Target, the ParB N-terminal domain-containing protein from Bacillota: MQKTAQLKVLPVGVLKPAAYNPRKKLKPGDKEYEKIKNSITEFGFADPLVVNADMTIIGGHQRLTVAMDLGYTEVPCAVVDIDKVREKALNIALNKITGAWDDSLLADLLKDIENSDFDLGKTGFEPPEIETL
Starting binder, a 72-residue minibinder: MSLQEVLERLIELLERGPQTLEEAREALRLFKEYIERASPSEIEEFKRALKRYAQAIIIAYFQLEAEERRRQ

Predicted structure:
Amino acid sequence: MQKTAQLKVLPVGVLKPAAYNPRKKLKPGDKEYEKIKNSITEFGFADPLVVNADMTIIGGHQRLTVAMDLGYTEVPCAVVDIDKVREKALNIALNKITGAWDDSLLADLLKDIENSDFDLGKTGFEPPEIETL
Amino acid sequence: MSLQEVLERLIELLERGPQTLEEAREALRLFKEYIERASPSEIEEFKRALKRYAQAIIIAYFQLEAEERRRQ
């Protein structure tokens, strides 16, 4: 039995957006939308969504948006089973990776995860602009 | 270990998928070592792959940490 996140194909209709993910919804014509569309069209939906056991989407909201516009009715998901505090921490960590690349920030993030130093105040309530990138 | 050996070990661990929290911690250490030692041009060259590696490590760590916590 695999001890990491389980890979499953799930119907898009069971997936729930996370209330704490305020990212702007992509629209056709946006640069990032077209980049995602081209990737899915050329290679398929290769990067699974990250989803909690309760079907809350932790990562991949933008890829899901584009896939649904392309007619996907189900998508591959990496399913984890973690509490809500860690769910938000994982979402923040994934968003930091997808943001501006910064080698020292990424190394610090991974060190913080290893030391279990995440708490809601540092990862979920920091000023939005800082996004400590 | 040479920098190439660090990367090869990291890739091997991530392709199999860490099975224990200790393996996920090793993946974190290997990734950090690579980022610290690699030149800026190597990091830029492999930026997309390194981003995916970081994602895989973080996902595995959170899941395995949660599983170990439930055993205790």

Every structure and every shift in binding described here is a computer model's forecast; none of it has been measured.

Q: The first mutant carries two edits on the binder's third helix: phenylalanine in place of Gln63, and tyrosine in place of Arg71. Gln63 packs on the target's Thr4 and Val80, and its side chain hydrogen-bonds to the backbone of the target's Asp81. Arg71 sits near the target's Lys3, a like charge. Does the pair help?

A: Predicted affinity is lower, and the starting design remains the current lead. The model cannot place either new side chain reliably. A likely factor is that phenylalanine has no polar group to replace glutamine's hydrogen bond, though the two edits are not separated.

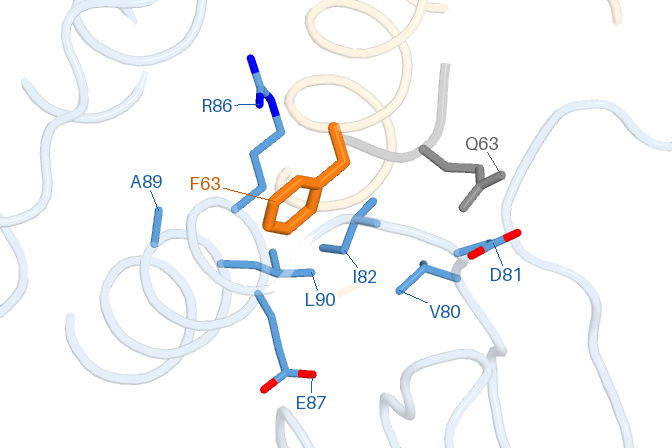
Phenylalanine in place of Gln63 (old side chain gray, new one orange), laid onto the earlier design's pose, with the target's Val80, Asp81, Ile82, Arg86 and Leu90 among the residues in blue. Dashes in these pictures mark polar contacts in a single prediction; the discussion ignores those that don't recur across predictions.

Q: The next mutant puts tyrosine in place of Ile35 on helix 2, and threonine in place of Phe62 and tryptophan in place of Arg71 on helix 3. Ile35 only grazes the target's Trp101, while Phe62 packs on the target's Arg86, Ala89, Leu90 and Ile113. What happens when all three change?

A: The model again scores the mutant below the current lead: predicted affinity is lower, and no edit is kept. None of the new contacts can be read with confidence. Threonine is much smaller than phenylalanine and probably fills that greasy pocket poorly, but the other two edits may share the blame.

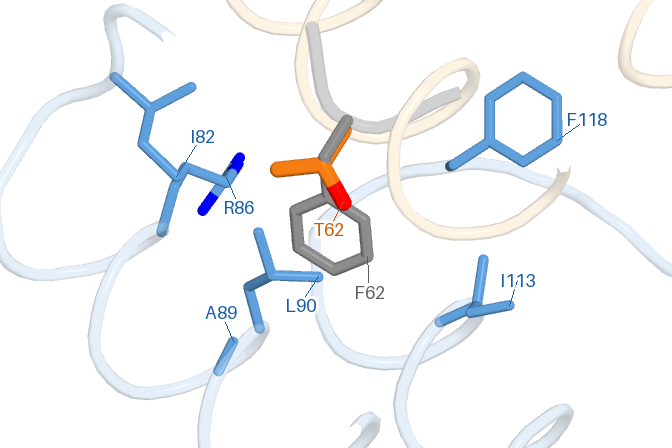
Threonine in place of Phe62, with the target's Ile82, Arg86, Ala89, Leu90, Ile113 and Phe118.

Q: Two neighbors on helix 3 change together: valine in place of Ile58, and phenylalanine in place of Tyr61. Ile58 packs on the target's Ala93, Ile97, Leu110 and Ile113; Tyr61 packs on Ile113. Is a slimmer residue beside a less polar one an improvement?

A: Predicted affinity is higher, so both edits carry forward into a new current lead. Val58 keeps Ile97 and Ile113 but gives up Ala93 and Leu110, while Phe61 holds Ile113 and adds the target's Phe118. Losing the tyrosine's hydroxyl may suit this nonpolar patch, although the pair was tested only as a pair.

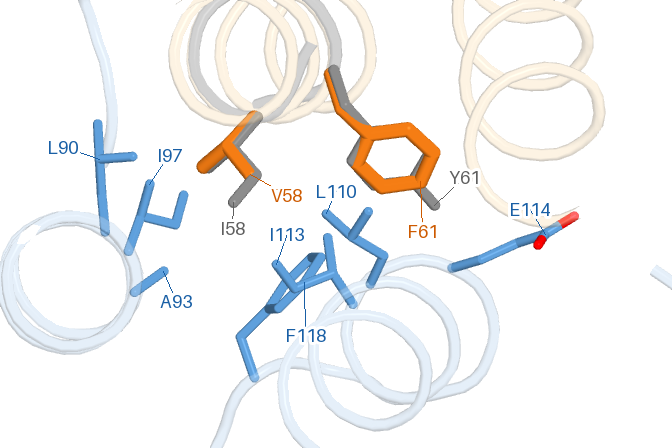
Valine in place of Ile58 and phenylalanine in place of Tyr61, with the target's Leu90, Ala93, Ile97, Leu110, Ile113, Glu114 and Phe118.

Q: This mutant places lysine in place of Leu28 on helix 2 and glutamate in place of Arg70 on helix 3. Leu28 packs on the target's Leu110 and Glu114; the side chain of Arg70 hydrogen-bonds to the backbone of the target's Asp81. Can charged residues of the opposite kind serve here?

A: Predicted affinity is far lower, and the current lead stands. Neither replacement settles into a trustworthy position. One plausible reason is that Glu70 brings a negative charge close to the acidic Asp81, but the share owed to each edit is unknown.

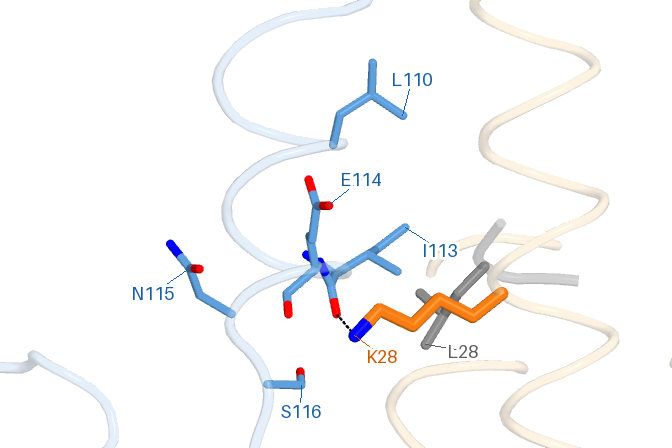
Lysine in place of Leu28, with the target's Leu110, Ile113, Glu114, Asn115 and Ser116.

Q: Three edits arrive at once: isoleucine in place of Gln19 in a loop, and phenylalanine in place of Gln63 and tyrosine in place of Ala66 on helix 3. Gln19 brushes the target's first three residues, Gln63 makes its hydrogen bond to the backbone of Asp81, and Ala66 packs on the target's Ile82. Does more hydrophobic bulk pay?

A: It does not in the model; predicted affinity is lower, and the lead is unchanged. The new contacts are too uncertain to describe. As before, phenylalanine at 63 cannot replace the lost hydrogen bond, and tyrosine at 66 is far larger than alanine, so either could contribute.

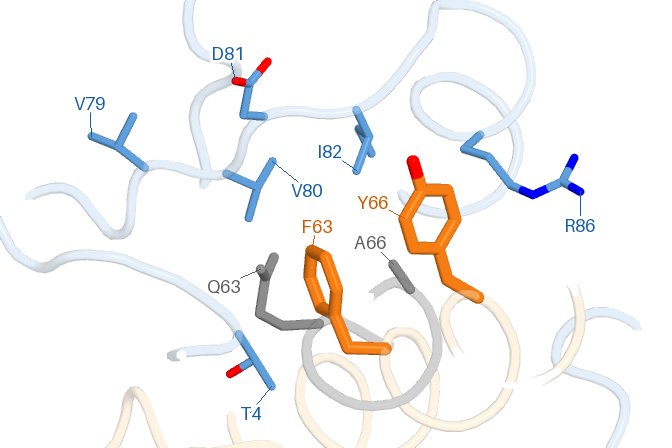
Phenylalanine in place of Gln63 and tyrosine in place of Ala66, with the target's Thr4, Val79, Val80, Asp81, Ile82 and Arg86.

Q: Now aspartate stands in place of Glu15 on helix 1, glutamate in place of Arg29 on helix 2, and valine in place of Leu64 on helix 3. Glu15 and Arg29 have no lasting contact with the target, and Leu64 just skims Lys3. Do such quiet positions matter?

A: Apparently they do, since predicted affinity is far lower and all three edits are dropped. The model offers no reliable placement for the new residues, and the old contacts are too slight to explain so large a fall.

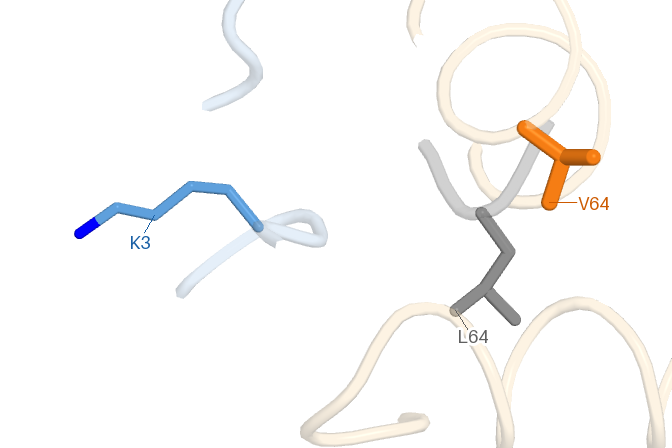
Valine in place of Leu64, with the target's Lys3.

Q: A single edit follows: phenylalanine in place of Gln19, the loop residue that lightly touches the target's Met1, Gln2 and Lys3. What does an aromatic ring do there?

A: On its own, this edit leaves predicted affinity far lower, and the current lead keeps its glutamine. The ring has no dependable position. A large nonpolar group may fit badly in this loop, but the faint contacts of Gln19 do not account for the size of the drop.

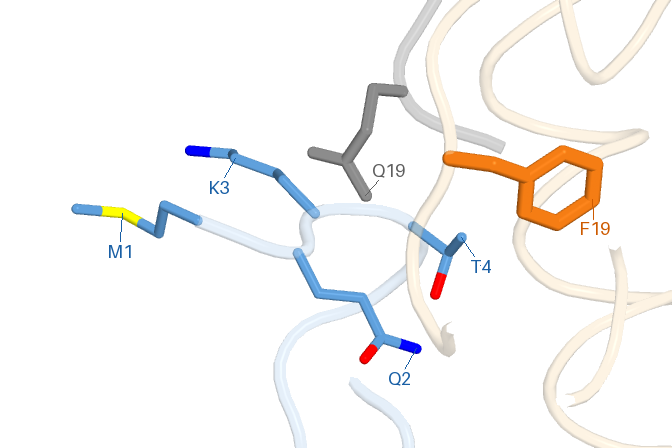
Phenylalanine in place of Gln19, laid onto the earlier design's pose, with the target's Met1, Gln2, Lys3 and Thr4.

Q: The next mutant combines arginine in place of Lys32 on helix 2 with phenylalanine in place of Ala56 and valine in place of Ile59 on helix 3. Lys32 and Ala56 make no steady contact with the target; Ile59 packs on the target's Val50. Does the trio add anything?

A: Yes: predicted affinity is higher, and all three edits join the current lead. Arg32 now packs on the target's Ala107, Leu110 and Lys111 and forms a salt bridge with Glu114. Val59 still packs on Val50, and Phe56 finds no firm partner. Nearby, Arg25 gains a hydrogen bond to the backbone of Glu114. The new charge pair is the likeliest contributor, though the edits are not separated.

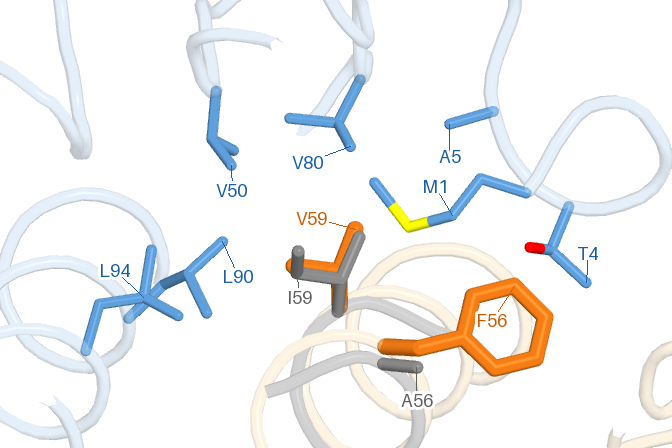
Valine in place of Ile59 and phenylalanine in place of Ala56, with the target's Met1, Thr4, Ala5, Val50, Val80, Leu90 and Leu94.

Q: Another single edit puts tyrosine in place of Glu65 on helix 3, where the glutamate forms a salt bridge with the target's Arg86. Can an aromatic residue stand in for the charge?

A: The model says no: predicted affinity is far lower, and Glu65 stays. The tyrosine has no confident placement. Being neutral, it cannot form the salt bridge with Arg86, which probably explains at least part of the loss.

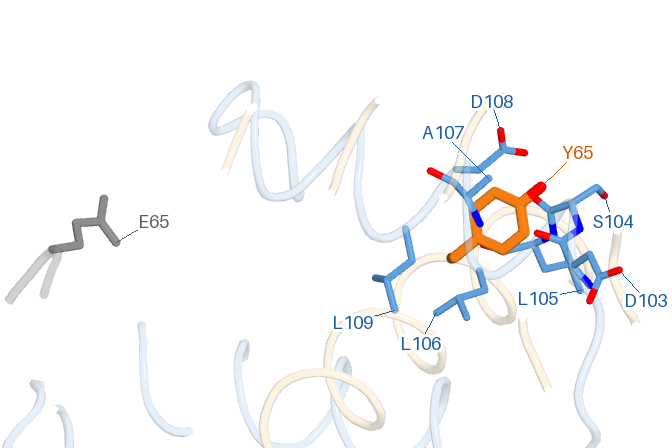
Tyrosine in place of Glu65, laid onto the earlier design's pose, with the target's Asp103, Leu105, Leu106, Ala107, Asp108 and Leu109 among those drawn.

Q: Arginine now takes the place of Gln55, in the middle of helix 3. The glutamine packs on the target's Leu94 and Ile97. What does a long, positively charged side chain do at this spot?

A: Predicted affinity is far higher, and this one edit creates a new current lead. Arg55 keeps the packing on Leu94 and Ile97 and adds a salt bridge with the target's Asp47, which likely outweighs the like charge of the target's Arg63 nearby. Phe61 and Phe62 also pack on Phe118 in this model.

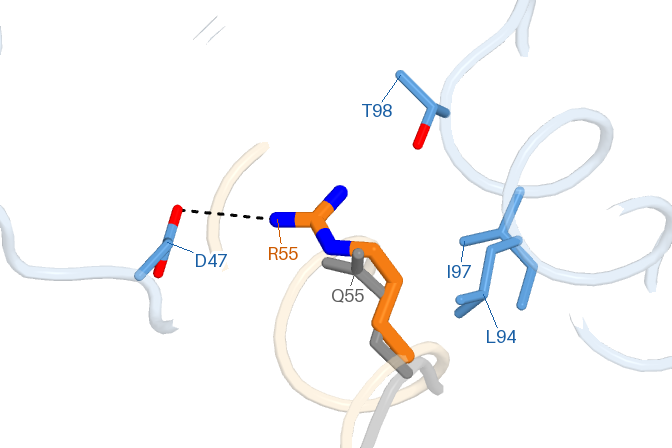
Arginine in place of Gln55, with the target's Asp47, Leu94, Ile97 and Thr98.

Q: Here aspartate replaces Glu15 on helix 1, and glutamate comes in place of Leu28 on helix 2. Glu15 touches nothing on the target, whereas Leu28 packs on the target's Leu110, Ile113 and Glu114. Will an acidic residue hold the same ground?

A: Predicted affinity is far lower, and the lead is kept as it was. Glu28 retains only Leu110 and sits near Glu114, a like charge. The whole pose shifts, and Arg25 and Arg29 lose their contacts with Glu114. Repulsion between the two glutamates is a reasonable suspect.

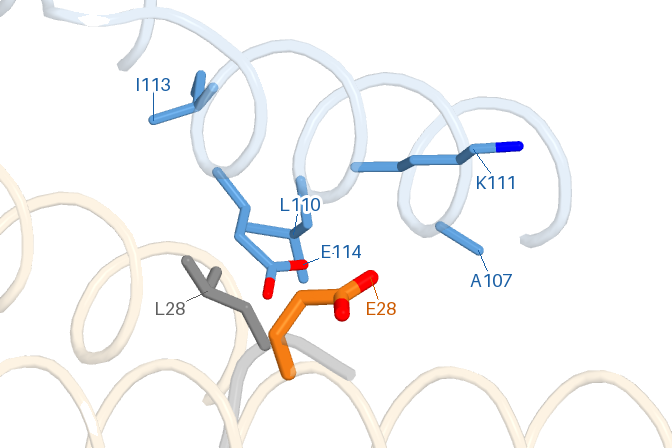
Glutamate in place of Leu28, with the target's Ala107, Leu110, Lys111, Ile113 and Glu114.

Q: Next come arginine in place of Leu14 on helix 1 and isoleucine in place of Phe56 on helix 3. Leu14 has no steady contact with the target, and Phe56 merely grazes Gln2. Can edits this far from the main contacts matter?

A: Predicted affinity is far lower, so neither is adopted. Both new residues lack steady target contacts. Around them, Ile35 and Ile43 gain Asp103 but lose Ala107 and Trp101 respectively, and Arg25 no longer packs on Glu114. These modest changes do not clearly explain the fall; a charge at 14 may disturb the binder's own packing.

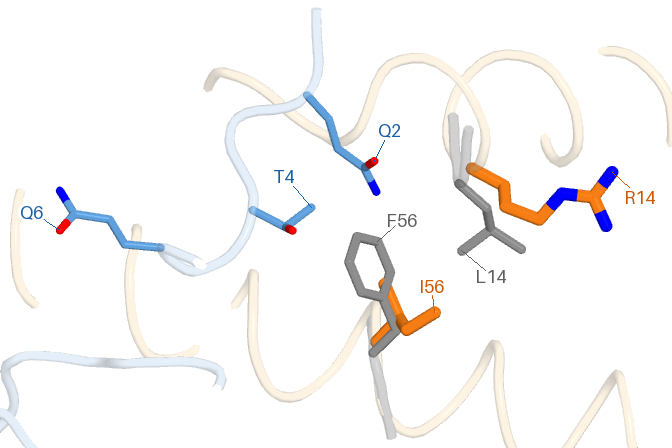
Isoleucine in place of Phe56 and arginine in place of Leu14, with the target's Gln2, Thr4 and Gln6.

Q: Position 65 returns with glycine in place of Glu65. In the current lead, this glutamate pairs with the target's Arg86 and also packs on Phe118. What if the side chain is simply removed?

A: Predicted affinity is far lower, and the glutamate remains. The model has no firm pose to show for the mutant. With no side chain, glycine can supply neither the charge nor the packing, which fits the loss seen with tyrosine here.

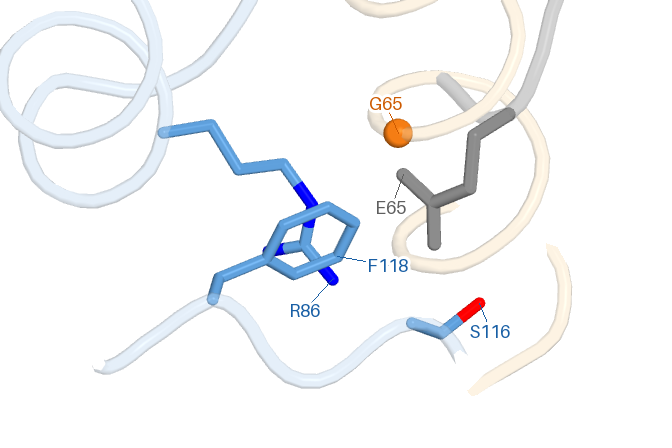
Glycine in place of Glu65, laid onto the earlier design's pose, with the target's Arg86, Ser116 and Phe118.

Q: This mutant has glycine in place of Leu28 on helix 2 and leucine in place of Arg70 on helix 3. Leu28 packs on the target's Leu110, Ile113 and Glu114, and Arg70 hydrogen-bonds to the backbone of Asp81. Can the interface spare both?

A: Not according to the model, where predicted affinity is far lower and the lead holds. The new contacts cannot be trusted. Glycine offers no bulk for packing and leucine no polar group for the hydrogen bond, but the two losses cannot be told apart.

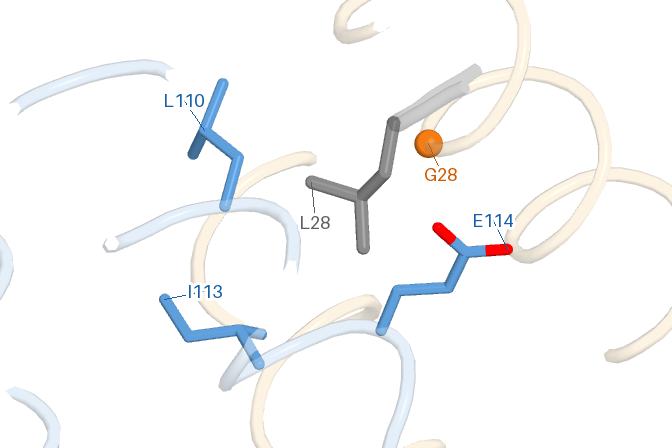
Glycine in place of Leu28, laid onto the earlier design's pose, with the target's Leu110, Ile113 and Glu114.

Q: Isoleucine goes in place of Glu15 on helix 1, and leucine in place of Arg55 on helix 3. Glu15 has no steady target contact; Arg55 pairs with the target's Asp47 and packs on Leu94 and Ile97. Is greasy packing enough at 55?

A: Predicted affinity is far lower, and Arg55 stays in the lead. Neither new side chain is placed with confidence. Leucine cannot form the salt bridge with Asp47, a probable part of the loss, though the edit at 15 may also weigh in.

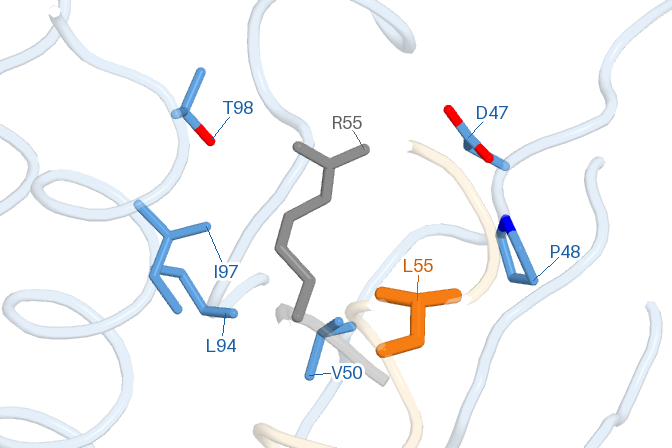
Leucine in place of Arg55, laid onto the earlier design's pose, with the target's Asp47, Pro48, Val50, Leu94, Ile97 and Thr98.

Q: Two helix 2 residues change: aspartate in place of Arg29, and alanine in place of Ile35. Arg29 packs on and forms a salt bridge with the target's Glu114; Ile35 packs on the target's Trp101, Leu106 and Ala107. What follows from reversing one and shrinking the other?

A: Predicted affinity is far lower, and both edits are rejected. The model gives no secure view of the new contacts. Aspartate would set a negative charge near Glu114, and alanine has less surface to pack, so both may contribute.

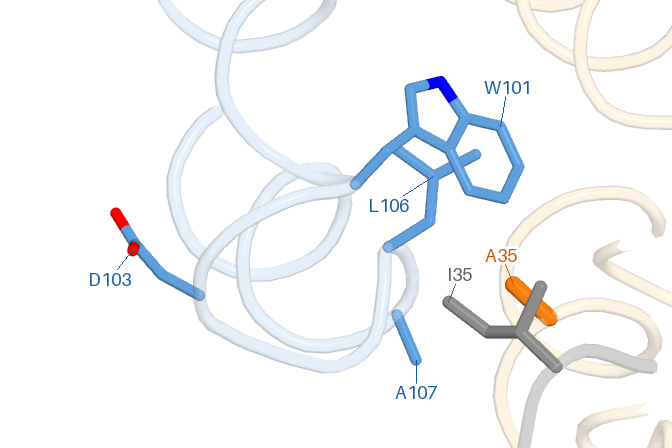
Alanine in place of Ile35, with the target's Trp101, Asp103, Leu106 and Ala107.

The overall best is therefore the lead that gained Arg55. It differs from the start by Arg32, Arg55, Phe56, Val58, Val59 and Phe61, and its predicted affinity is far higher.

Final binder: MSLQEVLERLIELLERGPQTLEEAREALRLFREYIERASPSEIEEFKRALKRYARFIVVAFFQLEAEERRRQ

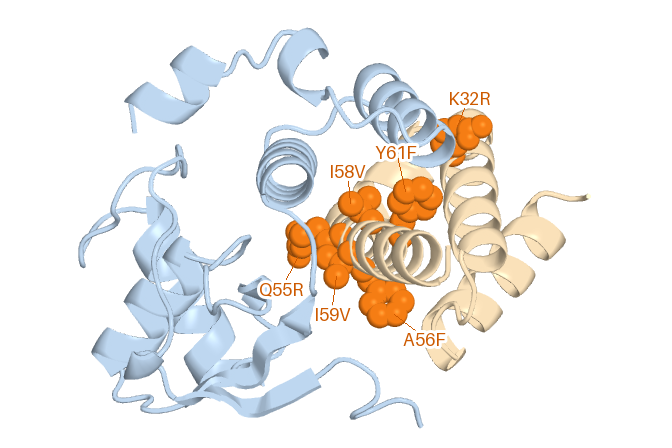
The whole final complex, with the target in pale blue, the binder in pale orange, and the side chains that differ from the start as orange spheres.

What does this target want from a binder? The predictions favor two helices that mix nonpolar packing with well-placed charges. On helix 2, Leu28, Phe31 and Ile35 cover the target's Leu106 and Leu110 region. Position 28 appears to need a nonpolar side chain with some bulk: lysine, glutamate and glycine all came with far lower predictions, though always beside another edit. Around them, Arg25, Arg29 and Arg32 meet the target's Glu114, so acidic residues on this face look risky.

On helix 3, Val58, Phe61 and Phe62 pack against nonpolar residues including Ile113, and Ile43, Lys47 and Leu50 pack on Trp101. The clearest lessons come from edits tested alone. Arginine at 55, facing Asp47, is strongly favored over glutamine, and glutamate at 65, facing Arg86, is strongly favored over tyrosine or glycine. Gln63 and Arg70 both reach the backbone of Asp81, and polar side chains seem best kept there, although their replacements were never tested alone.

The predictions also advise against phenylalanine at loop position 19, even though Gln19 touches little. A position with few contacts is not automatically free to change.